Designing an antibody against a DnaA C-terminal domain-containing protein

How can a binder grip a surface crowded with charge? The site on this target, a bacterial chromosomal replication initiator DnaA C-terminal domain-containing protein, mixes lysines, arginines and acidic residues with a few hydrophobic ones, spread over helices and loops. Charged groups give up water reluctantly, so covering them generally means offering them new partners.

Target sequence: MLVKNVCEVYRLDEESLSAPGKQQPGAEARAVVAYLSQEAGKPPLTELGRYFHRDPTAISRAAGRLRERLKNDLELATRLKKIKIALMRKSDCQA

Starting antibody Fv: VH: QVQLKESGPGLVAPSQSLSITCTVSGFSLADNVVHWVRQPPGKGLEWLGVIDGDGNTAYNSALMSRLSINRDNSKSQVFLKLNSLQTDDTAIYYCARSELFGGRWFDYWGQGTLVTVSA VL: DIQMTQSPASLSASVGETVTITCRASENIEDNLAWYQHKQGKSPQLLVYNADKLAEGVPSRFSGSGSGTQFSLKINSLQPEDFGSYYCQHRYSDPRTFGGGTKLEIK

Predicted structure:
């Protein structure tokens, strides 16, 4: 599952993504999940909303802000590259 | 174990170019980001620029016309070049690695190398 | 570019006192702020990251606070080894500018 793999990379418990607040790295992790789910077309934002205990519109806005930050943040771009590589390796192992 | 070490020319004349090499070990440049920072004597820290594993760069706006950062991943080296040197480019120059996922920035620094720009 | 305004530029205090250093960002940087200690002749050392997270090995007398545009570093019960310079830096975007620094002198 996308959420599990992103949490593993950030060294977060999955429960921390449903906790209230905007603390890092959880806020970035939620935005990354939303961004990647929009690229993949799944899971839908309504499912992420239930998982994060957040409005799907807020989730979509967080993904949009992350997309804008990617234009001027080489560290964020590098983090996203490493997450995508980790996801491809785990997809290959899901038989 | 993660290490970075800067190697520079020590003394350089004005109007010439400065070249500093950052040699890294314990991590892959292809998968990481390296920053450059300097401190002129008696002044504060100044961020200079960053290079990622694909060779993309971003620079301090005040210096970007004179500054370039390059890398050679096979040699585990990052290079800083600063052209058209002035005496106020005298500083200790550092390279640093950023911890990508934990948020603990510049978790490893080189020891720094002093470059003096003097006639 | 995001500008970081740090104050005071210099500060004198006695051992055992509590001091606070402030940093203001010109734009909302959320909690993407770090504090460093820099002693002469040494490399900078990370004290606080993500505004309020203490780096490993840093004494608990150091604490960070703030979000958005206003941030503080507090040092309780100053020790002789706390003298030196302190810098904030944002991690919100490139360029990752530093504040102007605060020189802390122990009386």
């Amino acid at each position: 599952m996308l959420v599990k793999n992103v949490c593993e990379v950030y060294r977060l418990d999955e429960e921390s993504l449903s906790a209230p607040g905007k603390q890092q790295p959880g806020a970035e992790a939620r935005a990354v999940v939303a961004y990647l789910s929009q690229e993949a077309g799944k899971p839908p934002l309504t499912e992420l909303g239930r998982y994060f205990h957040r409005d799907p519109t807020a989730i979509s806005r967080a993904a949009g802000r992350l997309r804008e930050r990617l234009k001027n943040d080489l560290e964020l771009a590098t983090r996203l590259k490493k997450i995508k590589i980790a996801l491809m390796r785990k997809s290959d192992c899901q038989a | 174990q993660v290490q970075l070490k800067e190697s520079g020319p020590g003394l350089v004349a004005p109007s010439q170019s400065l070249s500093i090499t950052c040699t890294v070990s314990g991590f892959s440049l292809a998968d990481n980001v390296v920053h450059w920072v300097r401190q002129p004597p008696g002044k504060g820290l100044e961020w200079l620029g960053v290079i990622d594993g694909d060779g993309n760069t971003a620079y301090n706006s005040a210096l970007m016309s004179r500054l370039s950062i390059n890398r050679d991943n096979s040699k585990s080296q990052v290079f800083l070049k600063l052209n058209s040197l002035q005496t106020d480019d005298t500083a200790i120059y550092y390279c640093a690695r950023s911890e990508l996922f934990g948020g603990r920035w510049f978790d490893y620094w080189g020891q720094g190398t002093l470059v003096t720009v003097s006639a | 570019d995001i500008q970081m305004t740090q104050s005071p530029a210099s500060l004198s205090a006695s051992v055992g006192e509590t001091v606070t250093i402030t940093c203001r960002a010109s734009e909302n940087i959320e909690d993407n702020l770090a504090w460093y200690q820099h002693k002469q002749g040494k490399s900078p050392q990370l004290l606080v990251y993500n505004a309020d997270k203490l780096a490993e090995g840093v004494p608990s007398r150091f604490s960070g606070s703030g979000s958005g545009t206003q941030f503080s570093l507090k040092i309780n019960s100053l020790q002789p080894e706390d003298f030196g310079s302190y810098y904030c830096q944002h991690r919100y975007s490139d360029p990752r500018t530093f504040g102007g620094g605060t020189k802390l002198e122990i009386k």

Every structure and outcome here comes from computational prediction, not from measurement. Antibody residues are marked VH or VL and numbered sequentially along each chain; unmarked residues belong to the target. Each step edits the template, the best design so far, and is judged against it. The starting Fv is the first template.

1. Q: What happens with glycine in place of VH Leu100? A: The edit is predicted to be strongly deleterious. This CDR-H3 leucine rests against Thr78, Arg79 and Lys82, and its backbone hydrogen-bonds to Arg79. With glycine, no reliable binding arrangement emerges. Arginine and lysine have long hydrocarbon stems, and removing the side chain that covers them, while loosening the loop, probably explains the loss.

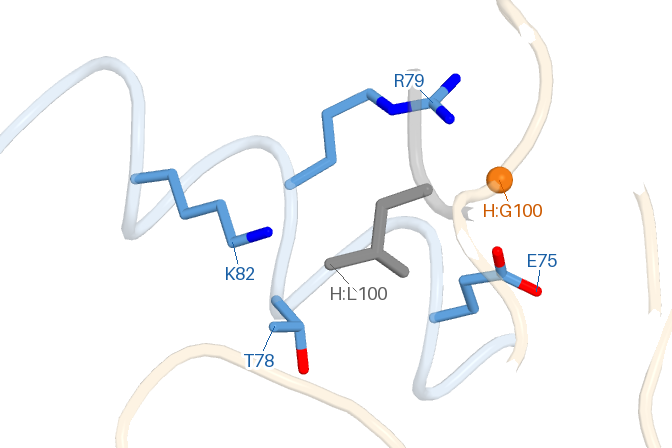
Glycine in place of VH Leu100, near Thr78, Arg79 and Lys82, with the old side chain gray, the new residue orange and target residues blue. Only one of the repeated predictions is pictured each time, with dashes for its possible hydrogen bonds; the text follows the consensus of the predictions, so the two can differ.

2. Q: How does the design fare with leucine in place of VH Phe101 and histidine in place of VL Asp94? A: Together they are predicted to be strongly deleterious. The phenylalanine lies against Val9, Tyr10, Arg79, Lys82 and Ile83, while the aspartate hydrogen-bonds to the backbone at Asn72 and Leu74. The variant cannot be placed on the target with confidence, and either edit could be responsible.

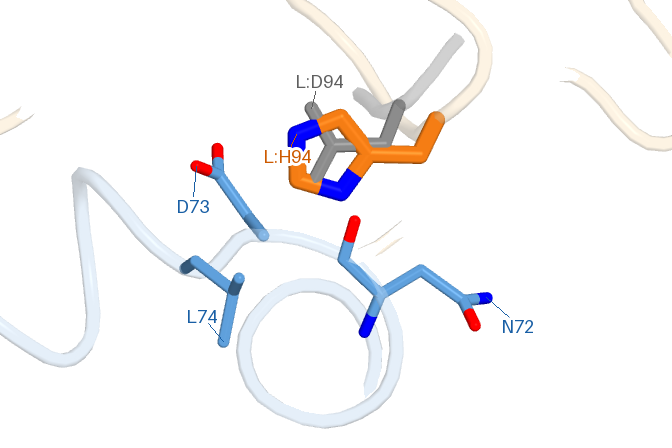
Histidine in place of VL Asp94, with Asn72, Asp73 and Leu74.

3. Q: What about tryptophan in place of VH Leu100, with glutamine in place of VL Tyr92? A: This pair is predicted to be highly deleterious. The template has the leucine against Thr78, Arg79 and Lys82 and the tyrosine against Arg69; the variant yields no trustworthy complex. Tryptophan may be too bulky for the leucine's space, though its effect is not isolated.

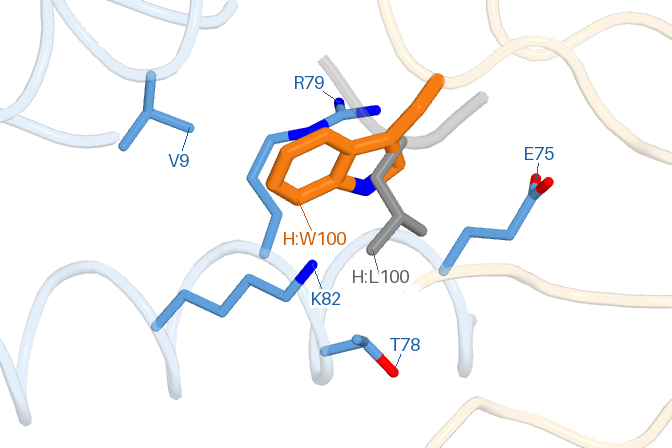
Tryptophan in place of VH Leu100, with Thr78, Arg79 and Lys82.

4. Q: What follows from tyrosine in place of VH Asp52 and serine in place of VL Tyr92? A: A large deleterious effect is predicted, and the variant's position on the target is uncertain. The aspartate only grazes Leu74 and Thr78, but a ring there could crowd them. Serine, meanwhile, offers Arg69 much less surface than tyrosine does.

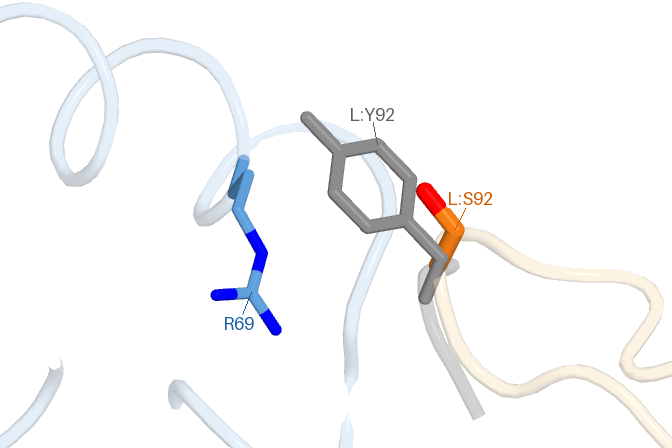
Serine in place of VL Tyr92, overlaid on the template's pose beside Arg69.

5. Q: What does isoleucine in place of VH Phe101 do? A: It is predicted to be deleterious. Isoleucine still meets Val9 and Lys82 but loses Tyr10, Arg79 and Ile83. A new salt bridge from VH Glu99 to Arg11 and closer contact between VH Asp52 and Leu74 do not compensate. Hydrophobicity alone seems insufficient: the side chain apparently needs the reach to span this patch.

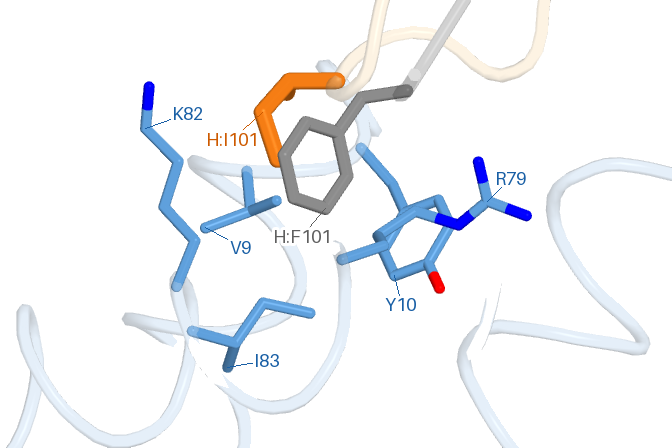
Isoleucine in place of VH Phe101, with Val9, Tyr10, Arg79, Lys82 and Ile83.

6. Q: How do leucine in place of VL Asp31 and phenylalanine in place of VL Tyr92 compare with the template? A: They are predicted to be neutral. Leucine gives up the aspartate's hydrogen bond to the Gln24 backbone and leans on Lys22 and Gln23 instead. Phenylalanine stays against Arg69 and adds a backbone hydrogen bond to it, so the tyrosine hydroxyl looks dispensable. The template is unchanged.

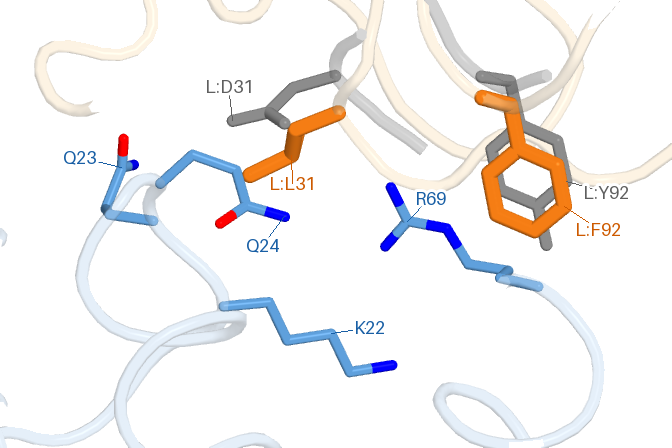
Leucine in place of VL Asp31 and phenylalanine in place of VL Tyr92, with Lys22, Gln23, Gln24 and Arg69.

7. Q: What is the effect of isoleucine in place of VL Arg96? A: The prediction is strongly deleterious. This CDR-L3 arginine forms salt bridges with Asp73 and Glu75, and without it no dependable complex is found. The likely reason is that isoleucine has no charge to offer these neighboring carboxylates.

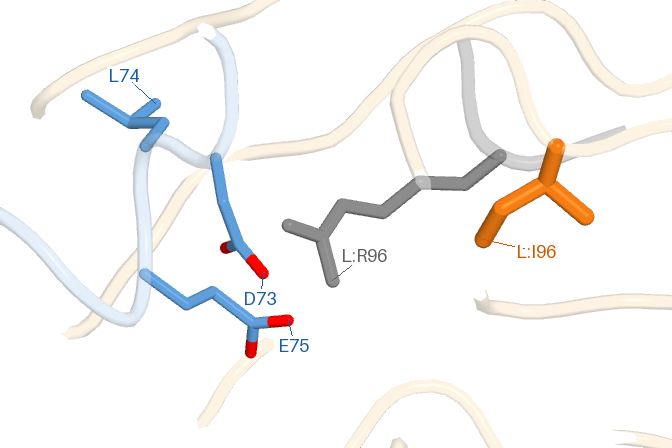
Isoleucine in place of VL Arg96, with Asp73, Leu74 and Glu75.

8. Q: And threonine in place of VL Tyr92? A: This edit is predicted to be neutral, and the template keeps its tyrosine. Threonine merely brushes Arg69 and Asp73, so the ring's contact with Arg69 appears optional. That casts suspicion on the VH edits in steps 3 and 4, although glutamine and serine need not behave like threonine.

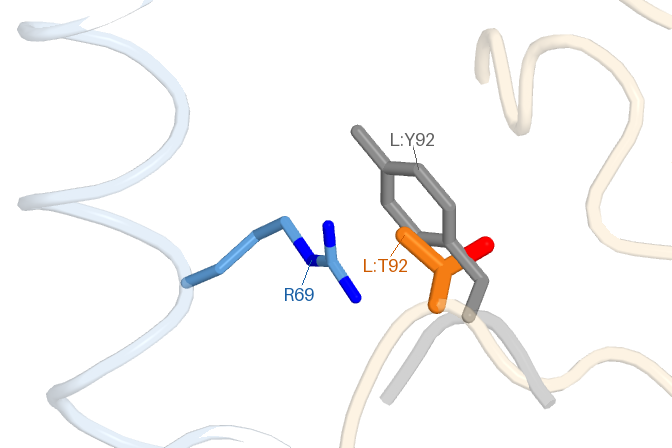
Threonine in place of VL Tyr92, beside Arg69.

9. Q: What comes of leucine in place of VH Gly103? A: It is predicted to be beneficial, and joins the template. Glycine makes no lasting contact, whereas leucine reaches Pro25 and Arg79, probably filling vacant space with nonpolar surface. Elsewhere, the backbone of VH Ala30 gains a hydrogen bond to Lys82 and VH Asp52 settles against Thr78, while VH Asn56 draws back from Leu74.

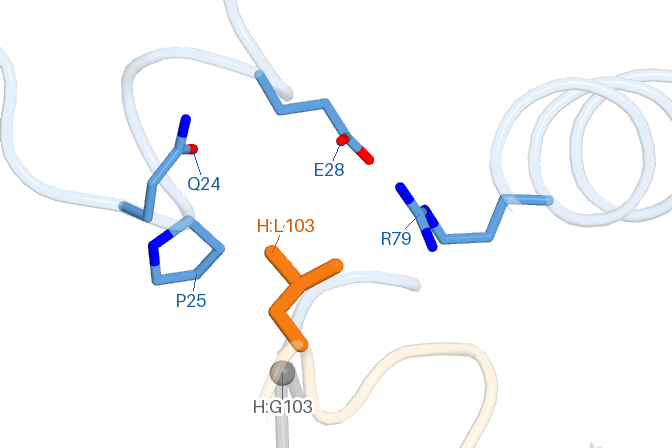
Leucine in place of VH Gly103, with Gln24, Pro25, Glu28 and Arg79.

10. Q: What happens with glutamate in place of VH Asp54 and valine in place of VL Arg96? A: The combination is predicted to be deleterious. Glutamate preserves the salt bridge to Lys81, but valine loses the arginine's links to Asp73 and Glu75. VH Leu103 also leaves Pro25, and VH Arg104 pairs with Glu28 while approaching the like-charged Arg79. Given step 7, the missing charge at VL 96 is the likelier cause.

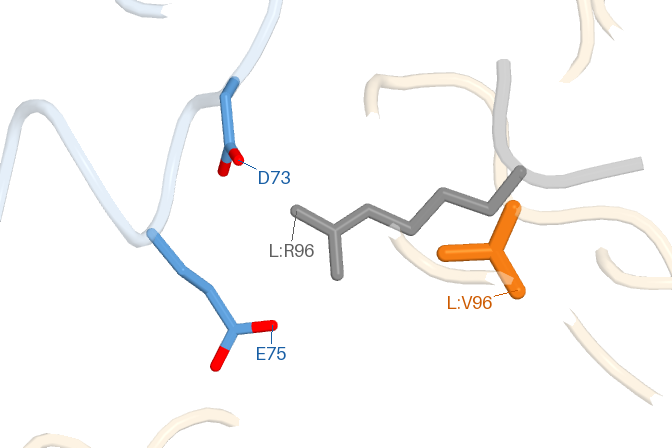
Valine in place of VL Arg96, with Asp73 and Glu75.

11. Q: How about histidine in place of VH Asp52 and aspartate in place of VH Asn56? A: These CDR-H2 edits are predicted to be severely deleterious, leaving no credible model of the complex. In the template, VH Asp52 now hydrogen-bonds to Thr78, while VH Asn56 only skims Leu74. Rings at VH 52 have fared badly here and in step 4, suggesting limited room, but neither is tried alone.

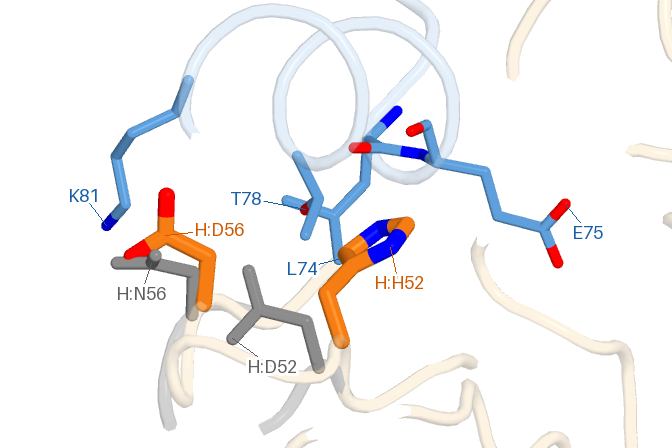
Histidine in place of VH Asp52 and aspartate in place of VH Asn56, overlaid on the template's pose near Leu74, Glu75, Thr78 and Lys81.

12. Q: What results from arginine in place of VH Ser98 and serine in place of VL Asn50? A: A deleterious effect is predicted. The VH 98 hydrogen bond to Glu75 becomes a salt bridge, but VH Ala30 loses its bond to Lys82 and VH Asp52 parts from Thr78. Either residue at VL 50 has only a glancing contact with Gln24. The bulky arginine may shift its neighbors, at a cost the new charge pair cannot repay.

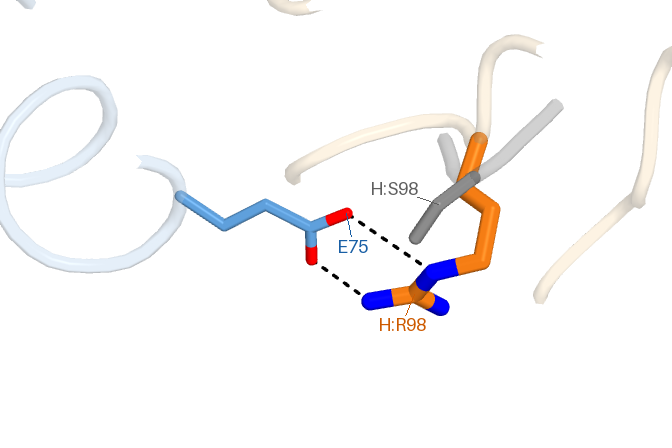
Arginine in place of VH Ser98, beside Glu75.

13. Q: What do aspartate in place of VL Glu30 and leucine in place of VL Asn32 bring? A: The pair is predicted to be beneficial, and both enter the template. The shorter acid loses a salt bridge to Arg65, while leucine lies against Gln24, where asparagine had no steady contact. VH Asp31 gains a salt bridge to Lys82, and CDR-H2 closes on Leu74. However, VH Phe101 leaves Tyr10, VH Leu103 leaves Pro25 and VL Arg96 releases Asp73. Such mixed changes do not clearly explain the gain.

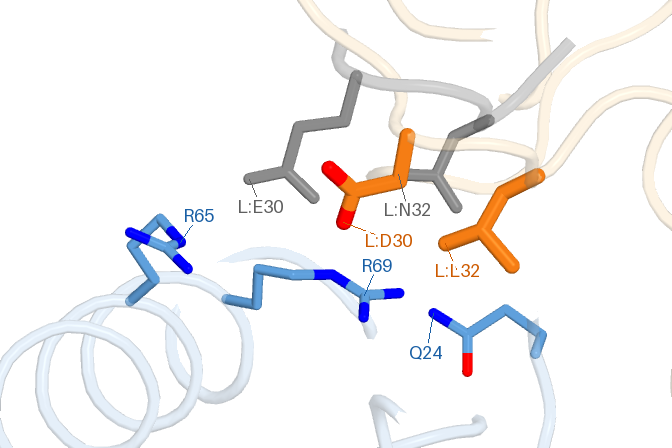
Aspartate in place of VL Glu30 and leucine in place of VL Asn32, with Gln24, Arg65 and Arg69.

14. Q: How does the design respond to glutamine in place of VL Asp31 and isoleucine in place of VL Asp94? A: The edits are predicted to be strongly deleterious. Glutamine loses the hydrogen bond to Gln24. Isoleucine touches Asp73 but forfeits the bonds to the Asn72 and Leu74 backbone, and VH contacts with Leu74 and Ile83 also lapse. Since VL 31 tolerates replacement in step 6, VL Asp94 is probably the greater loss, even though its charge sits close to that of Asp73.

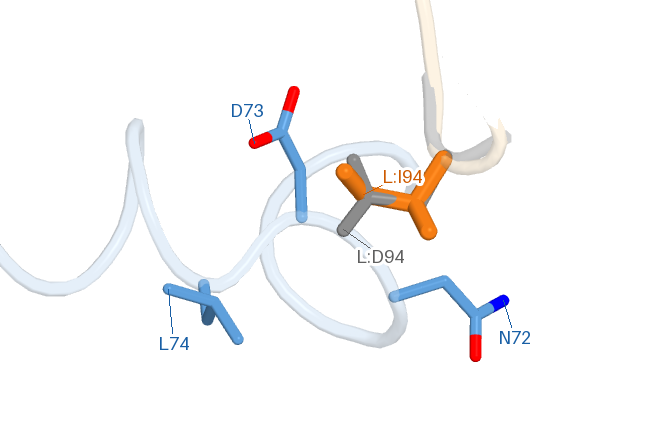
Isoleucine in place of VL Asp94, with Asn72, Asp73 and Leu74.

15. Q: What about glycine in place of VH Trp105 and lysine in place of VL Arg96? A: Together they are predicted to be beneficial, and both are carried forward. Lysine pairs with Asp73, whereas the template's arginine pairs with Glu75. Neither residue at VH 105 holds a target contact, yet VH Glu99 gains a salt bridge to Arg11, and VH Phe101 and VH Leu103 both reach Tyr10. VH Asp31 releases Lys82, and some Leu74 contact fades. Removing the tryptophan may let CDR-H3 resettle, but neither edit can claim the credit alone.

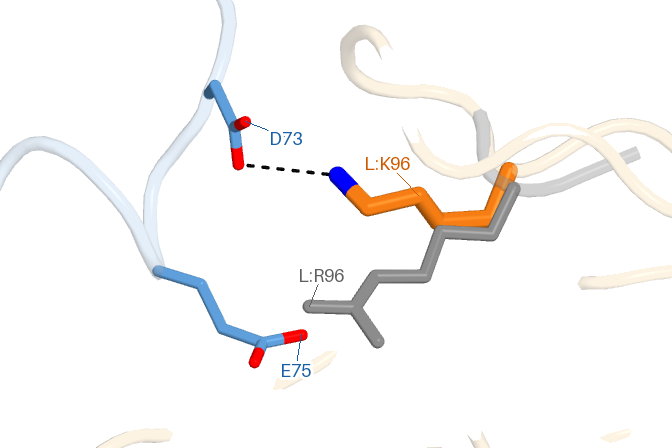
Lysine in place of VL Arg96, with Asp73 and Glu75.

16. Q: What is the outcome with serine in place of VH Ala30 and glutamate in place of VH Asp54? A: It is predicted to be neutral, so the template stands. The bond from VH 30 to Lys82 uses the backbone and survives, and either acid at VH 54 reaches the flexible Lys81. The salt bridge from VH Glu99 to Arg11 disappears without evident cost.

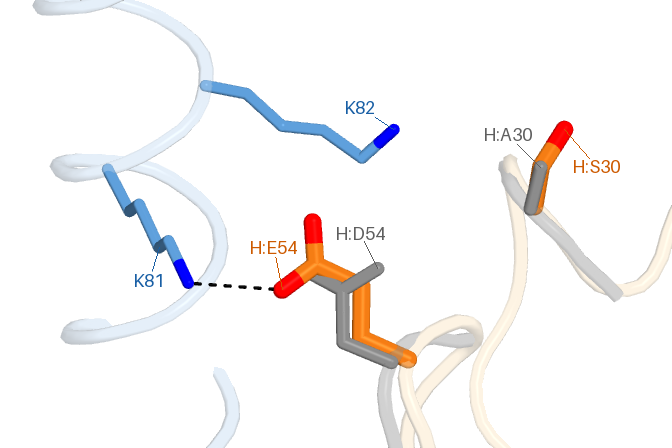
Serine in place of VH Ala30 and glutamate in place of VH Asp54, with Lys81 and Lys82.

17. Q: What happens with isoleucine in place of VH Leu100 and methionine in place of VH Phe101? A: The pair is predicted to be neutral and is not adopted. Isoleucine reproduces the leucine's contacts. Methionine loses Lys82 but keeps Val9, Tyr10, Arg79 and Ile83. Compared with step 5, this suggests that a long, flexible chain can stand in for the ring where a short, branched one falls short.

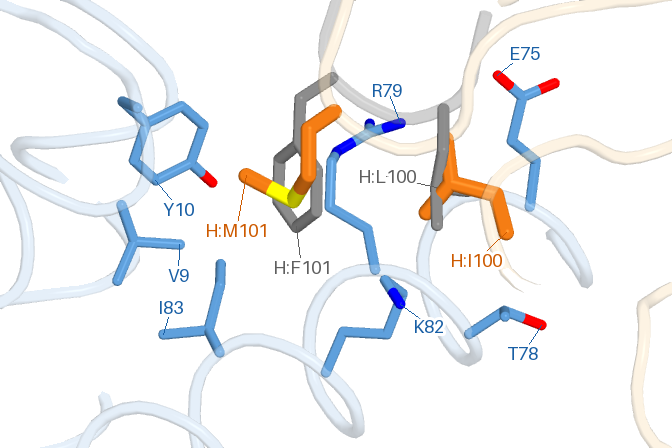
Isoleucine in place of VH Leu100 and methionine in place of VH Phe101, with Val9, Tyr10, Thr78, Arg79, Lys82 and Ile83.

18. Q: What does glutamine in place of VL Ser93 do? A: Its predicted effect is neutral, and the serine stays. Serine sits at the fringe of Asn72 and Asp73, while glutamine makes fuller contact with Asn72. That extra polar contact apparently adds little.

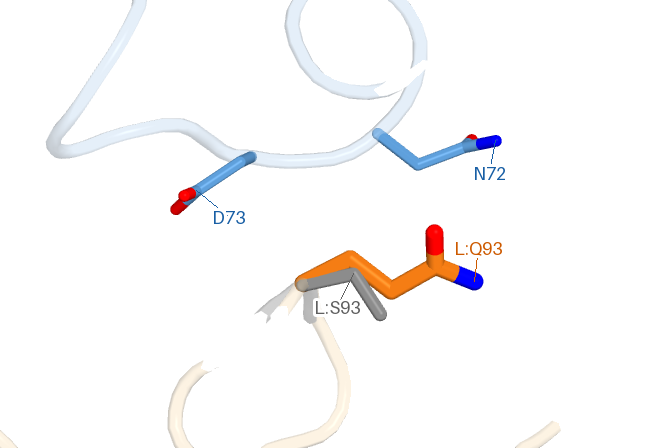
Glutamine in place of VL Ser93, with Asn72 and Asp73.

The best design is the template from step 15, carrying VH Leu103, VH Gly105, VL Asp30, VL Leu32 and VL Lys96. It is predicted to be far better than the starting Fv, and its interface is modelled with confidence.

Final antibody Fv: VH: QVQLKESGPGLVAPSQSLSITCTVSGFSLADNVVHWVRQPPGKGLEWLGVIDGDGNTAYNSALMSRLSINRDNSKSQVFLKLNSLQTDDTAIYYCARSELFGLRGFDYWGQGTLVTVSA VL: DIQMTQSPASLSASVGETVTITCRASENIDDLLAWYQHKQGKSPQLLVYNADKLAEGVPSRFSGSGSGTQFSLKINSLQPEDFGSYYCQHRYSDPKTFGGGTKLEIK

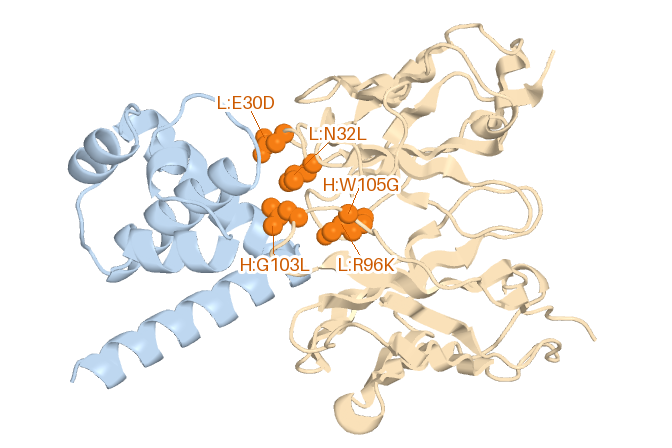
The final complex, with the target pale blue, the antibody pale orange and the side chains that differ from the start shown as orange spheres.

What does this target want from a binder? The predictions favor a hydrophobic CDR-H3 fitted around Arg79. VH 100 suits leucine or isoleucine against Thr78, Arg79 and Lys82. VH 101 needs the reach of phenylalanine or methionine to cover Val9, Tyr10 and Ile83. Leucine at VH 103 extends this surface toward Tyr10, Gln24, Pro25 and Glu28.

Beside that patch, the predictions favor a positive charge at VL 96 for Asp73 or Glu75, with VH His35 and VH Ser98 hydrogen-bonding to Glu75. Either acid at VH 54 serves Lys81. Less certainly, because their replacements come only in pairs, VL Asp94 and VH Asp52 are worth keeping for their hydrogen bonds to the Leu74 backbone and to Thr78. VL 31, 92 and 93 appear more forgiving.

The predictions weigh against glycine at VH 100, isoleucine at VH 101 and uncharged branched side chains at VL 96. With the same doubt about paired edits, they also discourage tryptophan at VH 100, rings at VH 52 and arginine at VH 98.